Scientist: What is the target?

Colleague: A biotin-requiring enzyme from Necator americanus, possibly just one domain of it. The site is a patch of strands and loops rich in methionine and lysine.

Scientist: The target's sequence is MEHSEDFNHHNAPMKGMLSTIKVKEGDHVTVGQPLFTVTTMKMETTIKSKMAGTVKSVKHAEGATVEKGDPVVLVDSN

The starting binder, a helical miniprotein of 86 residues, is SDFSDDEARRLLSELVDRILILMRGRRLPPLSPGVTVRSLRRLVRLYRRDPRRFRRHVAEVTGNKEPDPRAALDEMEEVIDAYENA

In silico complex, binder last:
């Protein structure tokens, strides 16, 4: 069963370092807008917004280590 | 001459964690008890001979399904070298 709050979370897709965070709380974002990057073993992956909305929270700082599935950016849909 | 999958993944996880520590600009901690430079180098040699096993284990340990095997293994060796040269 899917939860709407989980739908609004943008999670780390893999264990790695948050190498770049491209948004801050209060920013407006569109579908497909880059939010953050995770880097592991010289591979960088960019996580893009699943929805249009306002960034409600950024859960980690640049340079933080994250595990697969850790929430990073929460977007409130319009 | 061979690691079980569990042993190989454990040693790989040790190296991945150390890669991330170095990316953060931090000093490397001691290796976990029972983990040695020799065992880590043996793991890298195993993975160089078996890229499919390496790709599978990286995906299982990190979620990264598309590592560049040469770059990733070289980075693992850089970590091992840091312990040997300390």
């Amino acid at each position: 069963m899917e939860h709407s709050e989980d739908f609004n979370h943008h999670n780390a897709p893999m264990k790695g370092m948050l190498s770049t965070i491209k948004v801050k709380e209060g920013d407006h974002v569109t579908v497909g807008q880059p939010l953050f990057t995770v880097t592991t073993m010289k591979m960088e992956t960019t996580i893009k917004s699943k929805m249009a909305g306002t960034v409600k929270s950024v859960k980690h700082a640049e340079g933080a280590t994250v595990e697969k599935g850790d929430p990073v950016v929460l977007v409130d849909s319009n | 001459s061979d690691f079980s999958d569990d042993e190989a993944r454990r040693l790989l996880s040790e190296l991945v964690d150390r890669i991330l520590i170095l990316m953060r600009g931090r000093r490397l901690p001691p290796l976990s008890p029972g983990v040695t430079v020799r065992s880590l180098r043996r793991l890298v040699r195993l993975y160089r001979r078996d890229p499919r096993r390496f790709r599978r284990h990286v995906a299982e340990v990190t979620g990264n399904k598309e590592p560049d095997p040469r770059a990733a293994l070289d980075e693992m060796e850089e970590v091992i070298d840091a312990y040997e040269n300390a």

Colleague: All the structures and binding changes here come from computer modelling, and none is measured.

Scientist: Binder Arg24, in helix 1, hydrogen-bonds to the backbone of target Gly63. Which way would R24L move predicted binding?

Colleague: Downward, and the model cannot place the mutant reliably. Leucine's side chain cannot donate that hydrogen bond, which may explain it.

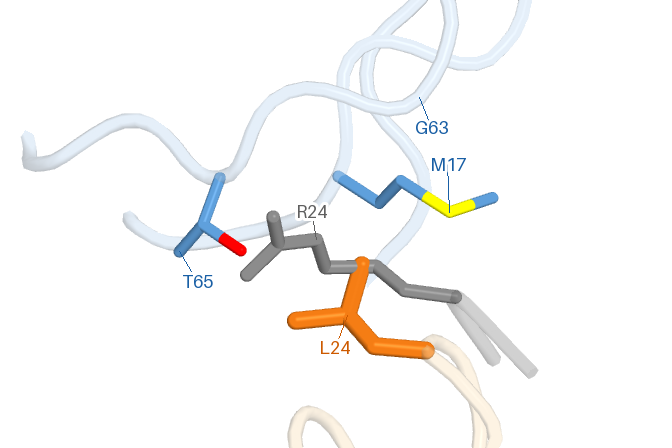
R24L near target Met17, Gly63 and Thr65, with the old side chain gray, the new one orange and target residues blue. Throughout, dashed lines are the polar contacts of just the one model drawn; the text follows the consensus of the predictions, so the two can differ.

Scientist: Binder Phe54 in helix 3 grazes target Met41, and Ala72 in helix 4 rests against it. Is predicted binding gained or reduced with F54W/A72M?

Colleague: Greatly reduced, with no dependable placement. Both substitutions add bulk, so either might crowd that methionine.

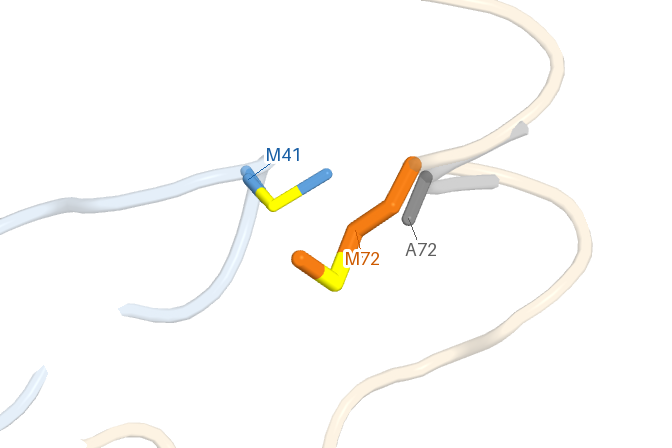
A72M beside target Met41, overlaid on the earlier design's pose.

Scientist: Next to our Ala72, Glu75 lies against target Lys42. Is A72E/E75K worth pursuing?

Colleague: No, it is predicted to bind far worse, and its position is uncertain. A charge against greasy Met41 and a lysine facing a lysine could each hurt.

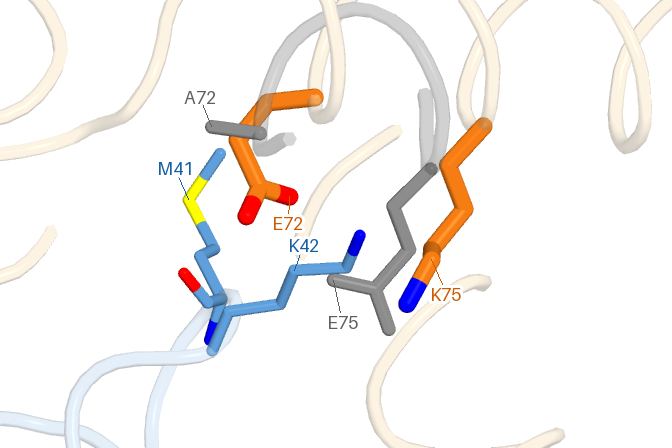
A72E/E75K with target Met41 and Lys42.

Scientist: Binder Leu20, in helix 1, covers target Lys15 and Gly16. Would L20E tighten or loosen the modelled grip?

Colleague: Loosen it sharply, leaving no clear docking. Glutamate could pair with lysine, but here it probably buries a charge where a nonpolar surface fits.

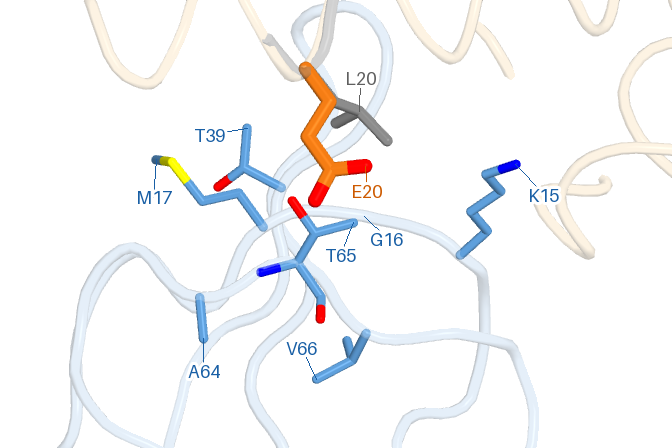
L20E overlaid on the earlier design's pose, with target Lys15, Gly16, Met17, Thr39, Ala64, Thr65 and Val66.

Scientist: The binder's own Gly63, in a loop, skims target Pro13, Met14 and Lys68. Where would G63L take predicted binding?

Colleague: Down, without a trustworthy pose. Such light contacts explain little, but the loop may need a backbone shape that glycine adopts easily.

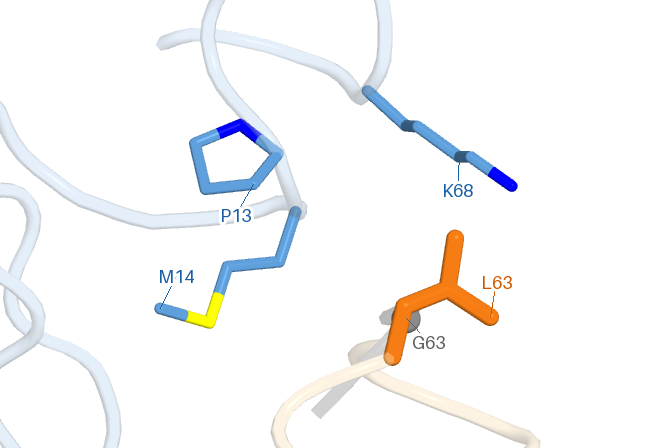
G63L near target Pro13, Met14 and Lys68.

Scientist: Binder Val58 in helix 3 touches target Met41, and our loop residue Asn64 touches Met14. Does V58Y/N64W gain or lose binding?

Colleague: It loses heavily in the prediction, and the fit is unresolved. There may be too little room for one or both of these large rings.

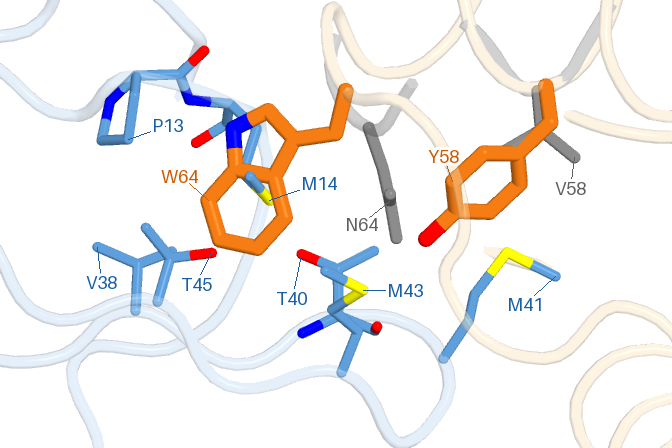
V58Y/N64W overlaid on the earlier design's pose, with target Pro13, Met14, Val38, Thr40, Met41, Met43 and Thr45.

Scientist: Binder Thr62, in helix 3, meets target Thr40 and makes a backbone-to-backbone hydrogen bond with Lys15. Our Ala71 in helix 4 brushes target Lys42. Is T62D/A71E worth following up?

Colleague: No, expected binding is far worse, with no convincing pose. Aspartate may be costly to bury beside that hydrogen bond, though the glutamate could contribute.

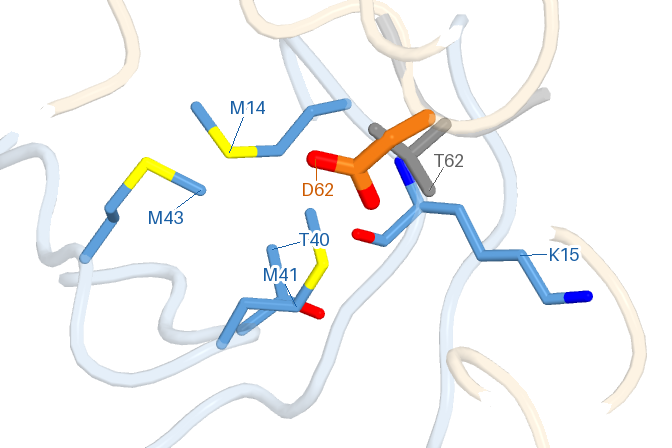
T62D with target Met14, Lys15, Thr40, Met41 and Met43.

Scientist: Binder Met23, in helix 1, lies on target Met17 and Thr39. Would M23D/N64D, which also changes our contact with Met14, tighten or loosen the hold?

Colleague: Loosen it, according to the model, which cannot settle on a placement. Both aspartates would face methionines, which offer a charge no partner.

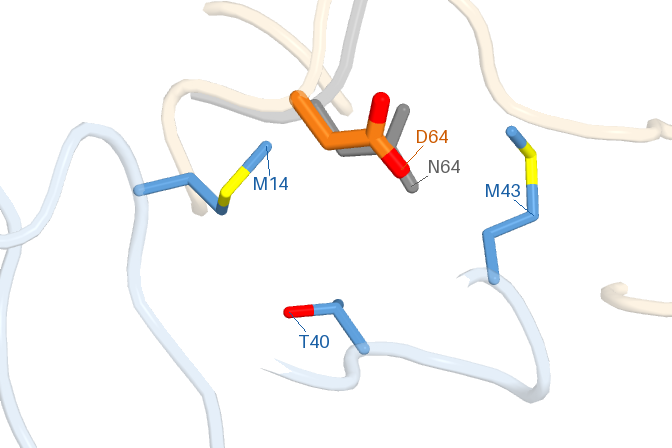
N64D with target Met14, Thr40 and Met43.

Scientist: Back at our Thr62, against target Thr40 and Lys15, which way would T62V shift predicted binding?

Colleague: Upward, so this becomes the baseline. Valine keeps both contacts and adds target Met14. It has threonine's shape with a methyl replacing the hydroxyl, which probably suits these nonpolar surroundings.

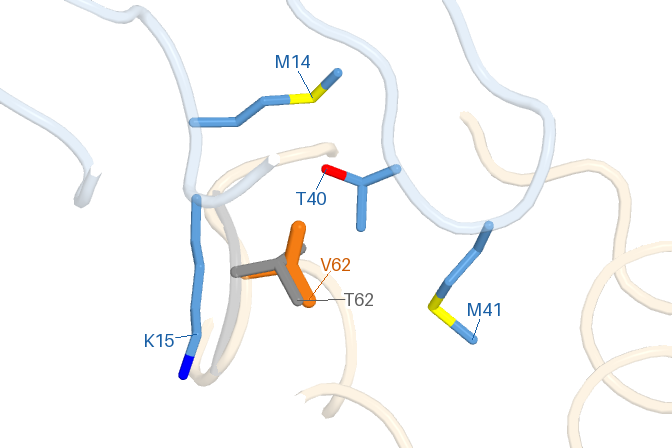
T62V with target Met14, Lys15, Thr40 and Met41.

Scientist: Binder Asn64 now has no consistent contact, while Glu75 still meets target Lys42. Is predicted binding gained or reduced with N64F/E75S?

Colleague: Gained, and both substitutions join the baseline. Phe64 lies against target Met14 and Met43, and Ser75 touches Met41 and Lys42. Our Glu78 gains a salt bridge to Lys42, while Val62 stops touching Met14 and Thr40. Aromatic rings pair well with methionine, though this mutant cannot divide the credit.

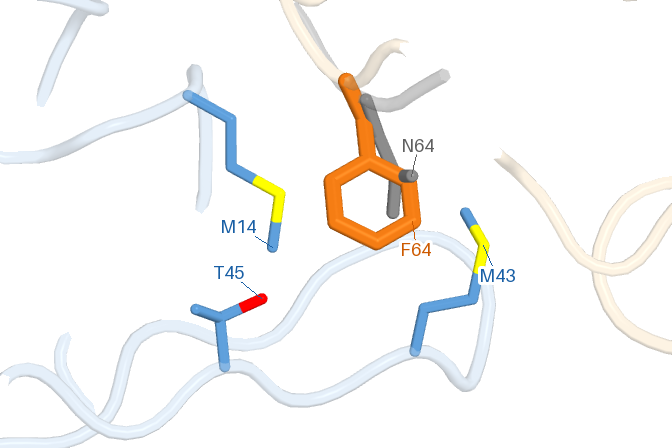
N64F with target Met14, Met43 and Thr45.

Scientist: Binder Leu46, in helix 2, makes no lasting target contact, and our loop residue Asp68 just reaches target Met43. Is L46E/D68P worth pursuing?

Colleague: Yes, it is predicted to bind better, and both carry forward. Pro68 settles on Met43, while Glu46 still has no regular contact. Our Val58 picks up Met41 and Met43, and Val62 regains Met14, but Pro67 leaves Met43 and the Glu78 salt bridge goes. Proline may stiffen the loop and offer a nonpolar face, although its effect is not isolated.

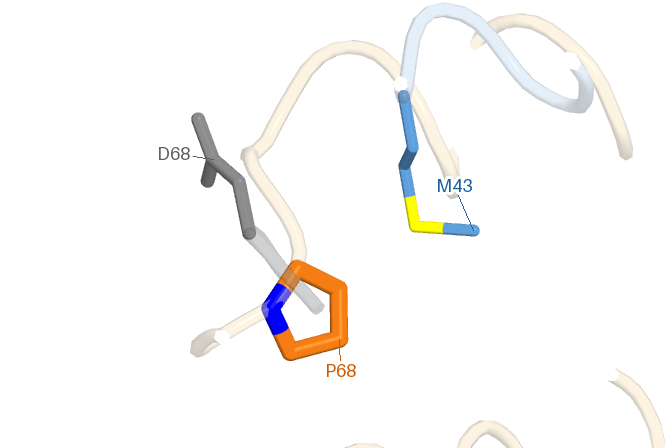
D68P beside target Met43.

Scientist: Binder Asp17, in helix 1, forms a salt bridge with target Lys15. Would D17N tighten or loosen the modelled grip?

Colleague: Loosen it. Asparagine still hydrogen-bonds to Lys15, but our Arg24 loses its bond to target Gly63. With size nearly unchanged, the charge is probably what matters.

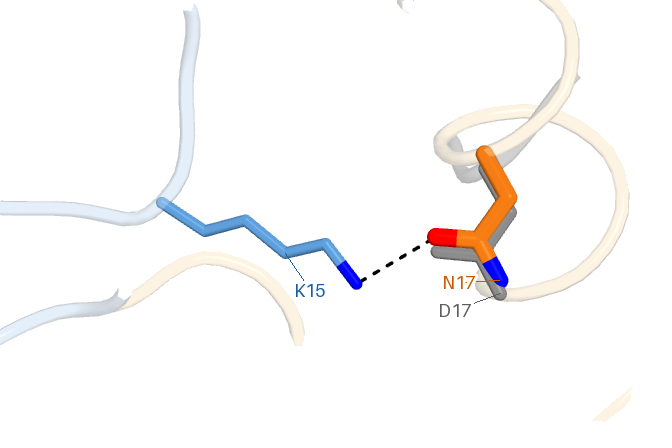
D17N beside target Lys15.

Scientist: Our Phe64 spans target Met14 and Met43, and our Met76 in helix 4 touches Met41. In what direction would F64W/M76Y move predicted binding?

Colleague: Steeply downward, with no reliable arrangement. Either larger side chain might overfill its space.

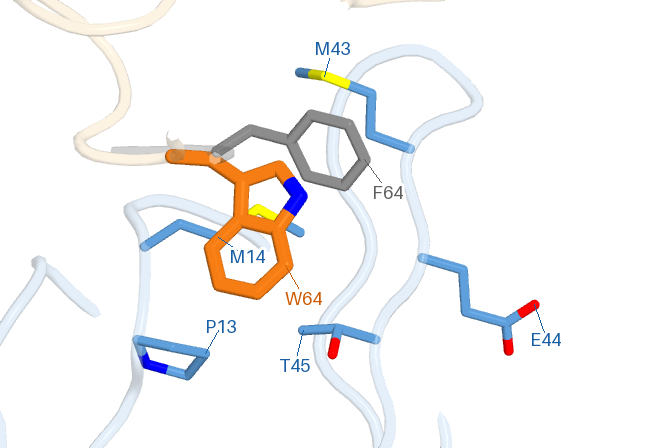
F64W with target Pro13, Met14, Met43, Glu44 and Thr45.

Scientist: Binder Val58 contacts target Met41 and Met43, and Ala72 contacts Met41. Is V58Y/A72I a gain or a loss?

Colleague: A large predicted loss, and the docking is uncertain. Crowding around Met41 would fit the earlier enlargements at these positions, all likewise made in pairs.

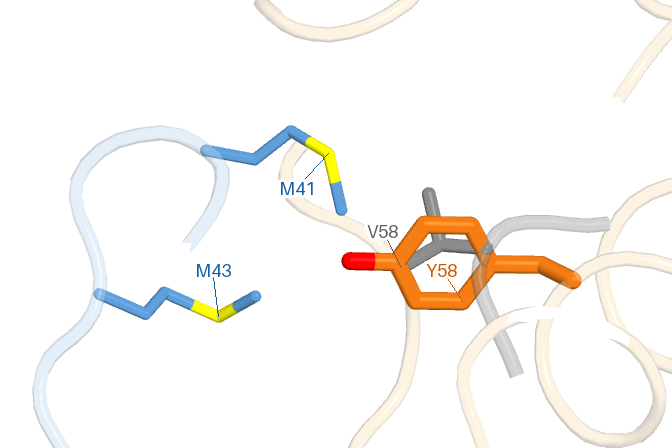
V58Y with target Met41 and Met43.

Scientist: D17P/F64M replaces our salt bridge to target Lys15 and our ring on Met14 and Met43. Is it worth pursuing?

Colleague: No, modelled binding is far worse, with no firm placement. Proline removes the charge and may distort helix 1, so this says little about methionine at 64.

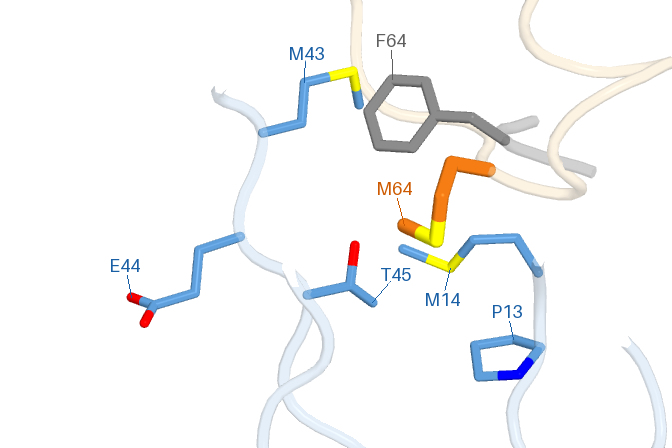
F64M with target Pro13, Met14, Met43, Glu44 and Thr45.

Scientist: Binder Ile19, in helix 1, presses on target Met41. Would I19A tighten or loosen the predicted hold?

Colleague: Tighten it, making this the baseline. Alanine still touches Met41, and our Leu20 gains target Thr40, while Val58 and Ala72 lose Met41. The smaller side chain may let that methionine seat more comfortably.

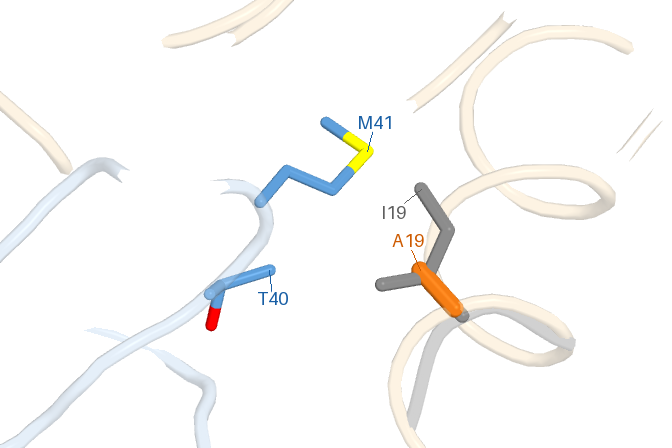
I19A with target Thr40 and Met41.

Scientist: Our Phe64 still lies across target Met14 and Met43. Which way would F64A move expected binding?

Colleague: Downward. Alanine keeps only Met43. Our Phe54 gains Met41 and Val62 trades Met14 for Lys15 and Thr40, while Ala19 loses Met41 and Val58 loses Met43. This single substitution suggests that the ring's reach across both methionines matters.

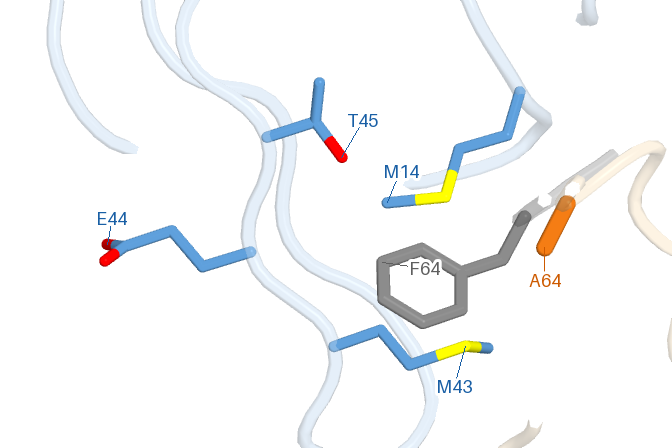
F64A with target Met14, Met43, Glu44 and Thr45.

Scientist: Binder Arg24 now only grazes target Met17, Gly63 and Thr65. Is predicted binding gained or reduced with R24T/F64L, which also swaps that ring?

Colleague: Greatly reduced. Thr24 meets Met17 and Leu64 keeps both methionines, though our Pro68 loses Met43. The contacts hardly explain so large a drop, and either substitution could be responsible.

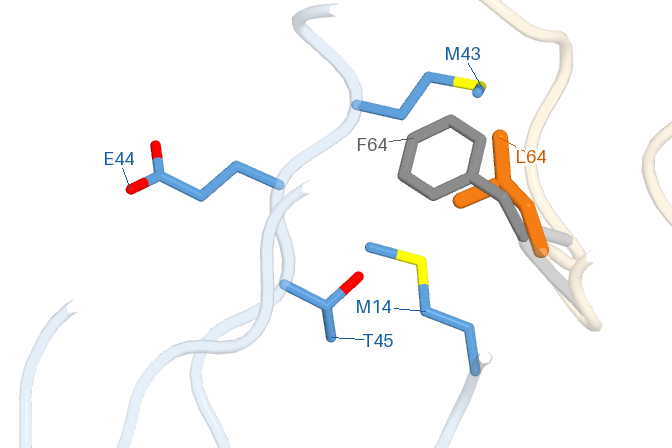
F64L with target Met14, Met43, Glu44 and Thr45.

Scientist: Binder Ser75 touches target Met41. Is F64D/S75E, changing it along with the ring on Met14 and Met43, worth following up?

Colleague: No, it is predicted to bind worse. Asp64 keeps only Met14, and Glu75 meets Lys42 instead of Met41. Among other shifts, our Gly63 backbone bonds to target Lys68, while Ala19 and Val58 lose their methionine contacts. Reduced nonpolar cover is a plausible cause.

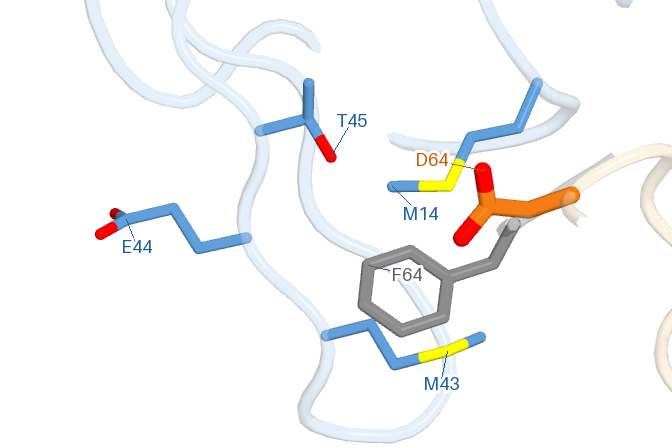
F64D with target Met14, Met43, Glu44 and Thr45.

Scientist: So which design comes out best?

Colleague: The one carrying I19A/L46E/T62V/N64F/D68P/E75S. It is predicted to bind far better than the start, with a confidently modelled interface. Its sequence is SDFSDDEARRLLSELVDRALILMRGRRLPPLSPGVTVRSLRRLVREYRRDPRRFRRHVAEVVGFKEPPPRAALDSMEEVIDAYENA

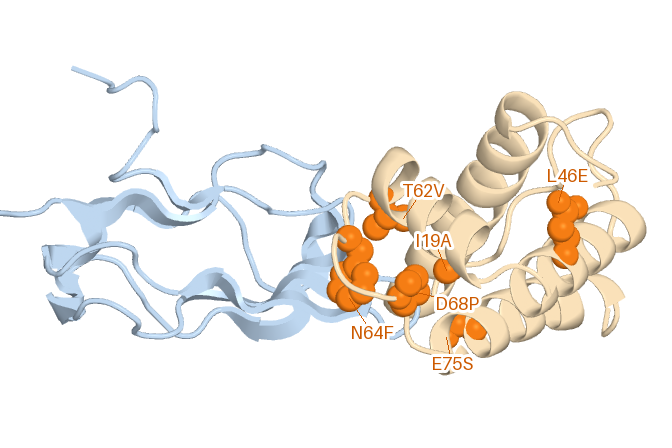
The whole final complex, with the target pale blue, the binder pale orange and side chains that differ from the start as orange spheres.

Scientist: What does this target want from a binder?

Colleague: The predictions favor close nonpolar cover for its methionines, with room left for Met41. Binder Val16, Ala19, Ser75 and Met76 surround that residue, and alanine beats isoleucine at 19. Val62 and Phe64 cover target Met14, while Phe64, Val58, Pro68, Pro69 and Ala72 cover Met43. Along helix 1, Leu20 lies on target Lys15, Gly16 and Thr40, and Met23 on Met17 and Thr39. Target Lys15 anchors the polar contacts, through a salt bridge to our Asp17 and a backbone hydrogen bond to Val62.

The predictions also favor keeping binder Arg24 and Gly63 rather than leucine at either. They disfavor charge at 20, neutralizing 17 and shrinking 64 to alanine. On the weaker evidence of paired substitutions, they argue against extra bulk at 54, 58, 72 and 76, tryptophan at 64, and acidic side chains at 23, 62, 64 and 72.